# Mutational analysis of a minibinder against a DUF1842 domain-containing protein

The target was a DUF1842 domain-containing protein from Flavobacteriaceae.

Target sequence: MPNVIAVGNVKSDGTIYNTTPGVSISTMGVYSENMYKVELPCGLVLHDDYIIQLTQELVDDGDQDHYFTSIGYLFRTKKGFQVGIIKGDNGQFIKGSWSFTILDL

Starting binder sequence: SKESLRKIKAKLQEVLSHVQKNEHEKYLKAAKELLQLVKNSPERKTEAHVELIDDVETWLEDPSDSYFQRNKRGMAQFLKNAIAYQEEAIAN

The two are predicted to dock like this:
């Protein structure tokens, strides 16, 4: 049975709530505009094969085009990962509300 | 300086080439060289170049081919964005 290691709800500005203590979210800089960086506290995971589940919250927060978007992650390590919400019509990253669940087997 | 930025851009293009050609070992070597080049540059403490250092260091934390295969498309896009940034900075 997989174990839930971390959870969180994230607003478009990177504010997190209802979350596992020690997880932090920040917005990324000029090379990864509109992406989010998820940082896990040291020792929360012991390897980089943990499972990430991401879900968009379809609310009026951030950009208005969330109905034509997808959400994904990149660069998973024991320290965390990056998250992007991709606008389907032009491939651009956008801001939005989302949640995460991290599972370990 | 513009000379430093041109060196950084050239190395970014080298890393991007190895990523696009699926050359894992050459990517690793070029990425390590890029990291040293940026860390030793006058621009090393600018917000943009701190971000560049941080992300390349993240990639090098897992030097395996498996990590490279999973992430190479994201690496390529990041590198394209980084190259474009250097081009704009040089043009100013």
């Amino acid at each position: 049975m997989p174990n839930v290691i971390a959870v969180g709800n994230v607003k478009s500005d990177g504010t997190i709530y209802n979350t596992t203590p020690g997880v932090s979210i920040s917005t990324m800089g000029v090379y990864s505009e509109n992406m989010y960086k998820v940082e896990l506290p040291c020792g929360l995971v012991l390897h980089d094969d943990y499972i990430i589940q991401l879900t968009q919250e379809l609310v009026d927060d951030g950009d208005q085009d969330h109905y034509f978007t997808s959400i994904g992650y990149l660069f998973r390590t024991k320290k965390g990962f990056q998250v992007g919400i991709i606008k389907g019509d032009n491939g651009q990253f956008i801001k939005g509300s989302w949640s995460f669940t991290i599972l370990d087997l | 300086s513009k000379e430093s930025l041109r060196k950084i851009k050239a190395k970014l293009q080298e890393v991007l080439s190895h990523v696009q050609k699926n050359e894992h070992e050459k990517y690793l070597k070029a990425a390590k060289e890029l990291l040293q080049l940026v860390k030793n540059s006058p621009e090393r403490k600018t917000e943009a170049h701190v971000e560049l250092i941080d992300d390349v260091e993240t990639w090098l934390e897992d030097p395996s081919d498996s990590y490279f295969q999973r992430n190479k498309r994201g690496m390529a896009q990041f590198l394209k964005n980084a190259i474009a940034y250097q081009e704009e900075a040089i043009a100013n």

However plausible, the structures and binding effects described here were computed, not measured.

## 1. Binder positions 52, 59 and 62

According to the prediction, methionine in place of Leu52, valine in place of Trp59 and serine in place of Asp62 made the binder no better or worse at holding the target. On binder helix 3, Met52 and Val59 preserved the packing against target Tyr31 and Phe75, respectively. In the following loop, Ser62 replaced a like-charge approach to target Asp48 with a hydrogen bond. Salt bridges to target Lys37 also appeared, but binder Asp55 lost its hydrogen bond to target Gln82. Gains and losses may have cancelled, and the starting design remained the reference for comparison.

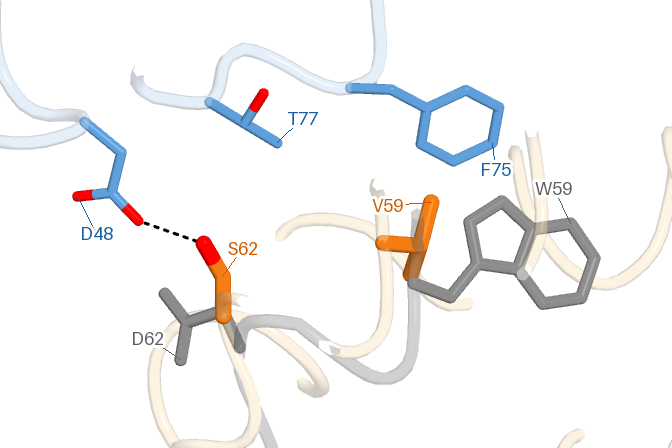
Serine in place of Asp62 and valine in place of Trp59, with old side chains in gray, new ones in orange, and target Asp48, Phe75 and Thr77 in blue. The close-ups each come from a single predicted structure, whose polar contacts are dashed; the text goes by what most predictions agree on, which may be fewer bonds.

## 2. Binder position 62

With asparagine in place of Asp62, predicted binding improved relative to the reference. The loop residue now lay against target Thr77, while binder Glu61 ceased to pack against target Lys79. Relief of repulsion from target Asp48 was a plausible cause, although serine had also removed the charge, without net benefit alongside other mutations. This candidate became the reference.

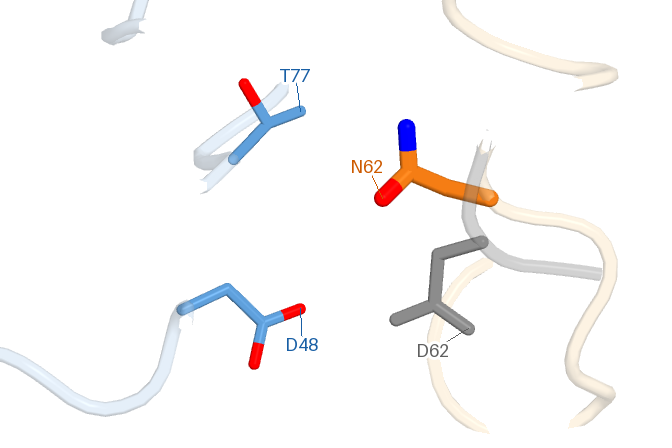
Asparagine in place of Asp62, with target Asp48 and Thr77.

## 3. Binder position 86

Glutamate in place of Gln86 was expected to weaken the interface. The glutamine, on helix 4, had hydrogen-bonded to target Tyr31, whereas glutamate hardly reached that residue. Because the side chains are similar in size, the neutral amide, which can donate a hydrogen bond, probably mattered. The mutation was not retained.

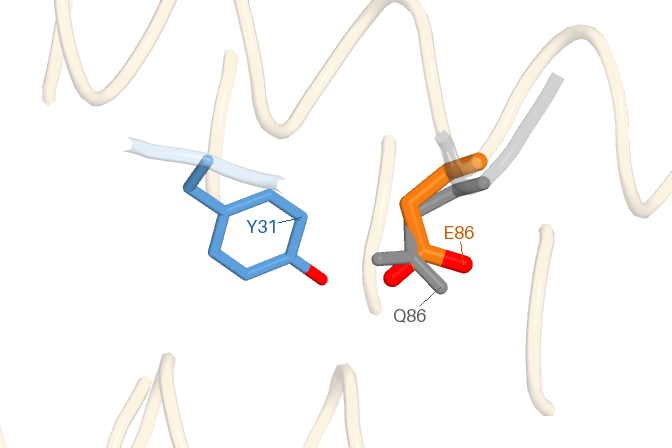
Glutamate in place of Gln86, with target Tyr31.

## 4. Binder positions 36, 59 and 86

In the prediction, glutamate in place of Gln36, methionine in place of Trp59 and histidine in place of Gln86 loosened the binder's hold. Position 36, on helix 2, had no stable target contact in either form, and Met59 still met target Phe75. His86 lacked the hydrogen bond to target Tyr31, as glutamate had. Binder Glu61 also lost its salt bridge to target Lys79, and binder Tyr67 its packing against target Phe75 and Thr77. Any of these losses could have contributed, and the reference stood.

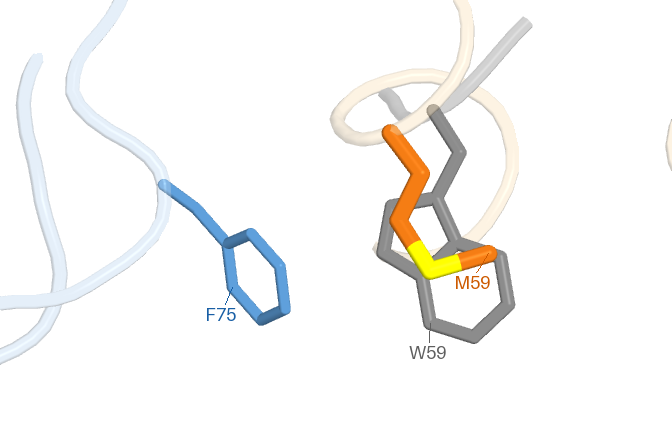
Methionine in place of Trp59, with target Phe75.

## 5. Binder positions 51, 59, 81 and 82

For threonine in place of Glu51, phenylalanine in place of both Trp59 and Asn81, and tryptophan in place of Ala82, computed binding fell far below the reference. Every new side chain touched the target, but hydrogen bonds to its backbone disappeared: from binder Glu51 to target Gly29, Val30 and Tyr31, from binder Ala48 and Asn81 to target Tyr31, and from binder Asn71 to target Phe75. Packing apparently could not substitute for polar groups matched to exposed loop backbone. The candidate was discarded.

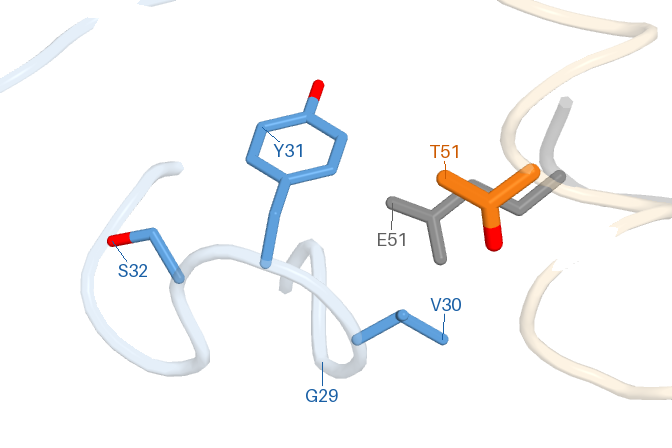
Threonine in place of Glu51, with target Gly29 to Ser32.

## 6. Binder positions 51, 71 and 74

With phenylalanine in place of Glu51, leucine in place of Asn71 and methionine in place of Gly74, the modelled interface became much weaker. The binder could not be placed reliably, so its new contacts were unknown. In the reference, binder Glu51 and Asn71 hydrogen-bonded to target backbone, which nonpolar side chains cannot do, and binder Gly74 grazed target Leu74 and Phe75, perhaps leaving little room for methionine. None of the mutations was kept.

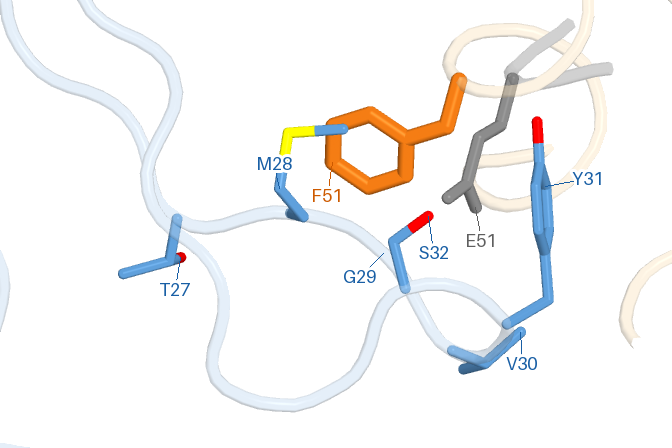
Phenylalanine in place of Glu51, with target Thr27 to Ser32.

## 7. Binder positions 48, 61, 67 and 81

Glutamate in place of Ala48, glutamine in place of Glu61, serine in place of Tyr67 and phenylalanine in place of Asn81 were predicted to make the binder far worse at holding the target. No dependable binding geometry emerged. The mutations removed the charge that paired with target Lys79, the ring that covered target Phe75 and Thr77, and the amide that bonded to the backbone of target Tyr31. Their effects could not be separated, and the reference was unchanged.

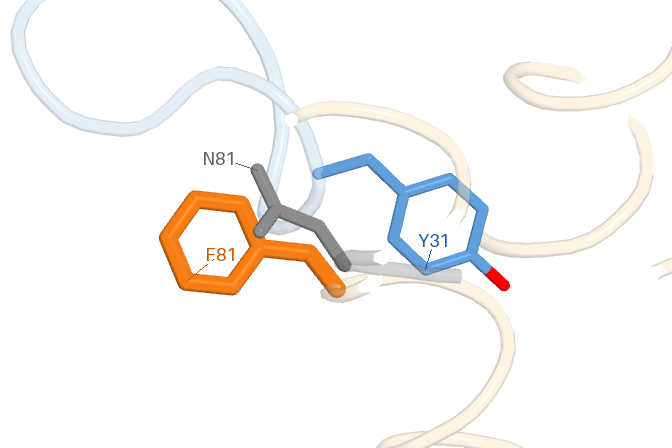
Phenylalanine in place of Asn81, with target Tyr31.

## 8. Binder position 48

With isoleucine in place of Ala48, predicted binding weakened greatly relative to the reference. The alanine, on helix 3, had made a backbone hydrogen bond to target Tyr31. Isoleucine rested against target Val30 and Tyr31 but lost that bond, suggesting that a side chain branched so near the backbone obstructed close approach. Alanine was retained.

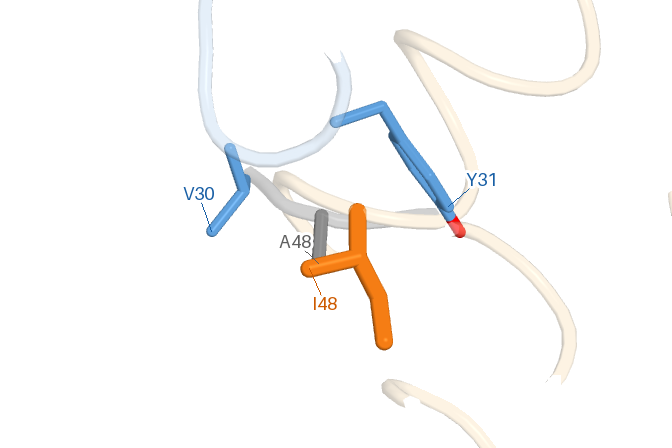
Isoleucine in place of Ala48, with target Val30 and Tyr31.

## 9. Binder positions 67, 78 and 85

Arginine in place of Tyr67, tyrosine in place of Phe78 and tryptophan in place of Tyr85 were expected to leave the interface much weaker. Along helix 4, Tyr67 had contacted target Phe75 and Thr77, while binder Phe78 and Tyr85 lay against target Tyr31. Added charge or bulk may have disturbed this aromatic packing, but the modelled complex was too uncertain to show how. The candidate was set aside.

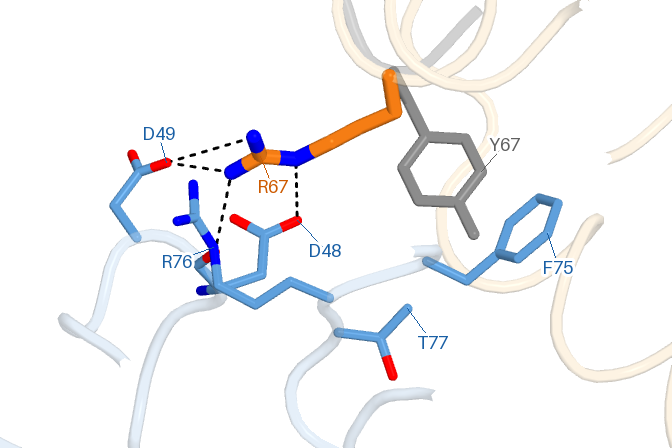
Arginine in place of Tyr67, with target Phe75, Arg76 and Thr77.

## 10. Binder positions 52, 70 and 82

According to the prediction, glutamate in place of Leu52, lysine in place of Arg70 and arginine in place of Ala82 severely impaired the binder's hold. No trustworthy arrangement of the complex was obtained. Leu52 and Ala82 had provided nonpolar surface for target Tyr31, where burying charges would probably be costly, while lysine preserved the positive charge that had lain near target Arg76. The reference was kept.

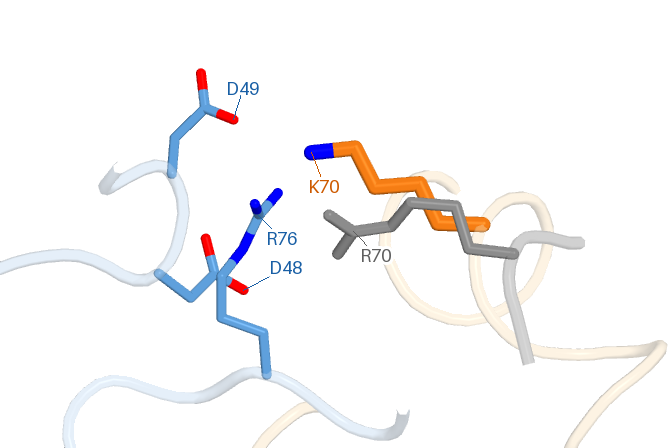
Lysine in place of Arg70, with target Asp48, Asp49 and Arg76.

## 11. Binder positions 55, 59 and 67

For glutamine in place of Asp55, leucine in place of Trp59 and phenylalanine in place of Tyr67, computed binding improved on the reference. Gln55 kept the hydrogen bond to target Gln82, a strand residue, and added packing against target Phe75. Leu59 and Phe67 maintained their predecessors' contacts with that ring, and Phe67 still met target Thr77. The longer, neutral glutamine may have helped to enclose the ring, although its contribution was not isolated. All three mutations joined Asn62 in the new reference.

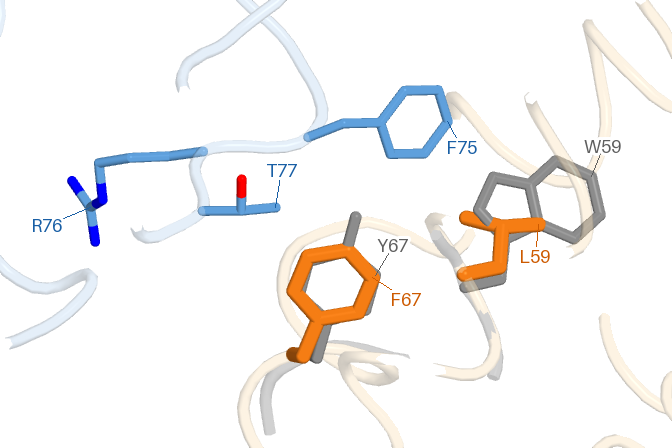
Phenylalanine in place of Tyr67 and leucine in place of Trp59, with target Phe75, Arg76 and Thr77.

## 12. Binder position 82

With phenylalanine in place of Ala82, the modelled interface became far weaker. The new ring still touched target Tyr31, but binder Phe78 and Asn81 no longer packed against that tyrosine, and binder Ala48 lost its backbone hydrogen bond to it. New bonds from binder Glu51 to target Ser32 did not compensate. Bulk here probably displaced the tyrosine, consistent with the earlier candidates bearing tryptophan or arginine. The mutation was dropped.

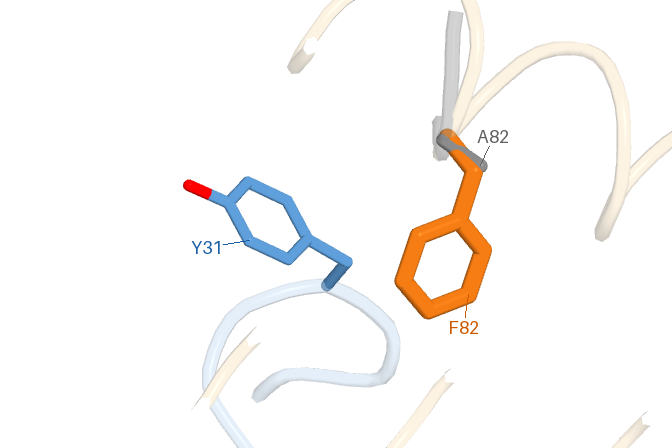
Phenylalanine in place of Ala82, with target Tyr31.

## 13. Binder positions 51, 70 and 86

Tyrosine in place of both Glu51 and Arg70, with leucine in place of Gln86, was predicted to make the binder worse at holding the target. Tyr51 lay against target Met28 and Tyr31 without glutamate's bonds to the backbone. Tyr70 gave up the salt bridge to target Asp48 that Arg70 made in this reference, and Leu86 lost the hydrogen bond to target Tyr31. These polar losses probably outweighed the new packing, and the reference stood.

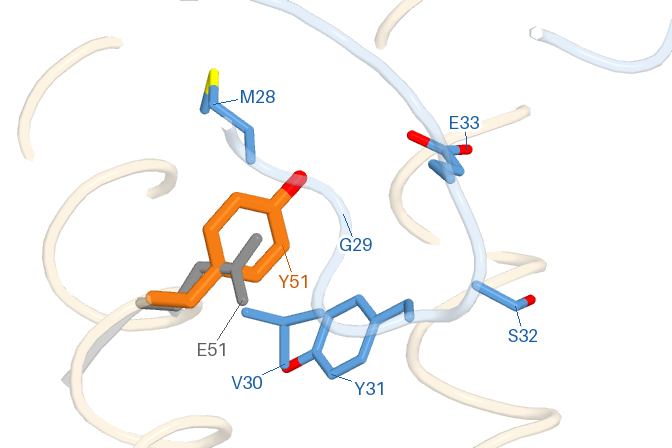
Tyrosine in place of Glu51, with target Met28 to Glu33.

## 14. Binder positions 48, 59, 78 and 86

With glutamate in place of Ala48, valine in place of both Leu59 and Phe78, and methionine in place of Gln86, predicted binding declined relative to the reference. Unlike isoleucine, Glu48 kept the backbone hydrogen bond to target Tyr31, so size alone seemed not to break it. However, Val59 lost steady contact with target Phe75, and binder Val78 and Met86 only brushed target Tyr31. Binder Gln55 also switched its hydrogen bond from target Gln82 to Ser32. Poorer coverage of the target's rings was a likely cost, and the candidate was not carried forward.

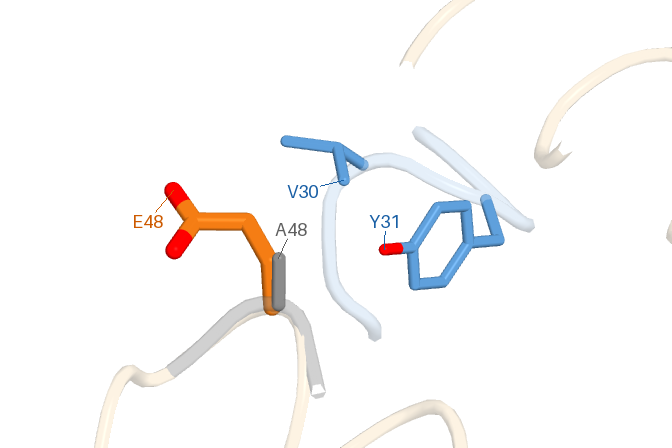
Glutamate in place of Ala48, with target Val30 and Tyr31.

## 15. Binder positions 52, 59, 65 and 87

Methionine in place of Leu52, tryptophan in place of Leu59, glutamate in place of Asp65 and glutamine in place of Glu87 were expected to strengthen the interface. Met52 and the restored Trp59 kept the packing against target Tyr31 and Phe75, respectively, while positions 65 and 87 on helix 4 had no persistent target contact before or after. Binder Glu51 gained a hydrogen bond to the backbone of target Ser32, perhaps reflecting a closer fit, but the contacts did not reveal which mutation was responsible. This candidate became the reference.

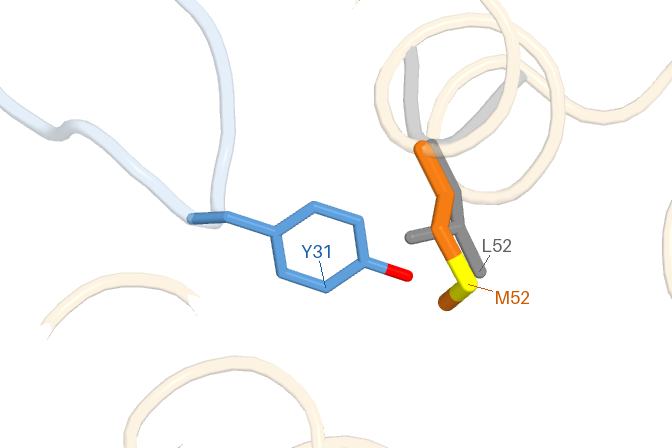
Methionine in place of Leu52, with target Tyr31.

## 16. Binder position 70

According to the prediction, glutamate in place of Arg70 left the binder's hold about the same. The arginine, on helix 4, had formed a salt bridge with target Asp48 while lying near the like charge of target Arg76. Glutamate made only marginal contact with the latter, so an attraction and a repulsion may have been removed together. Arg70 was retained.

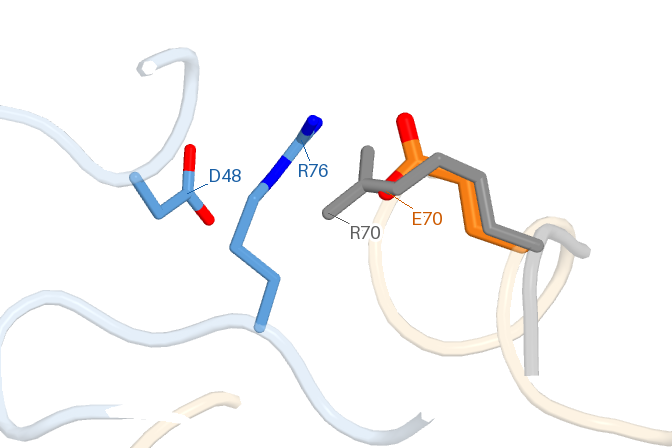
Glutamate in place of Arg70, with target Asp48 and Arg76.

## The final design and the target's preferences

Candidate 15 was the best overall, with a confidently modelled interface and far better predicted binding than the starting design. It differed from the start by Met52, Gln55, Asn62, Glu65, Phe67 and Gln87.

Final binder sequence: SKESLRKIKAKLQEVLSHVQKNEHEKYLKAAKELLQLVKNSPERKTEAHVEMIDQVETWLENPSESFFQRNKRGMAQFLKNAIAYQQEAIAN

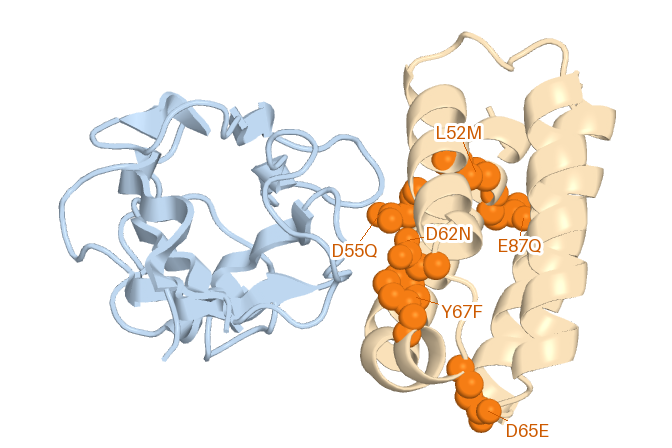
The final complex, with the target in pale blue, the binder in pale orange and side chains that differ from the start as orange spheres.

The predictions favored a binder whose helices 3 and 4 enclosed the target loop residues Tyr31 and Phe75 while hydrogen-bonding to the surrounding backbone. Around target Tyr31, this meant small alanines at binder positions 48 and 82, a nonpolar side chain at 52, and aromatic rings at 78 and 85. Binder Glu51 and Asn81 engaged the loop backbone, and the amide of Gln86 bonded to the tyrosine.

Around target Phe75, the favored binder offered Gln55, Asn71, Met75, an aromatic ring at 67 and tryptophan or leucine at 59. Nearby, binder Glu61 paired with target Lys79, neutral asparagine was preferred to aspartate at binder position 62, and position 70 tolerated either charge.

The clearest changes to avoid, each predicted to be harmful alone, were isoleucine at binder position 48, phenylalanine at 82 and glutamate at 86. Combined mutations also argued, less directly, against introducing charge at 52 or 82 and against exchanging the backbone-binding side chains at 51, 71 and 81 for hydrophobic bulk.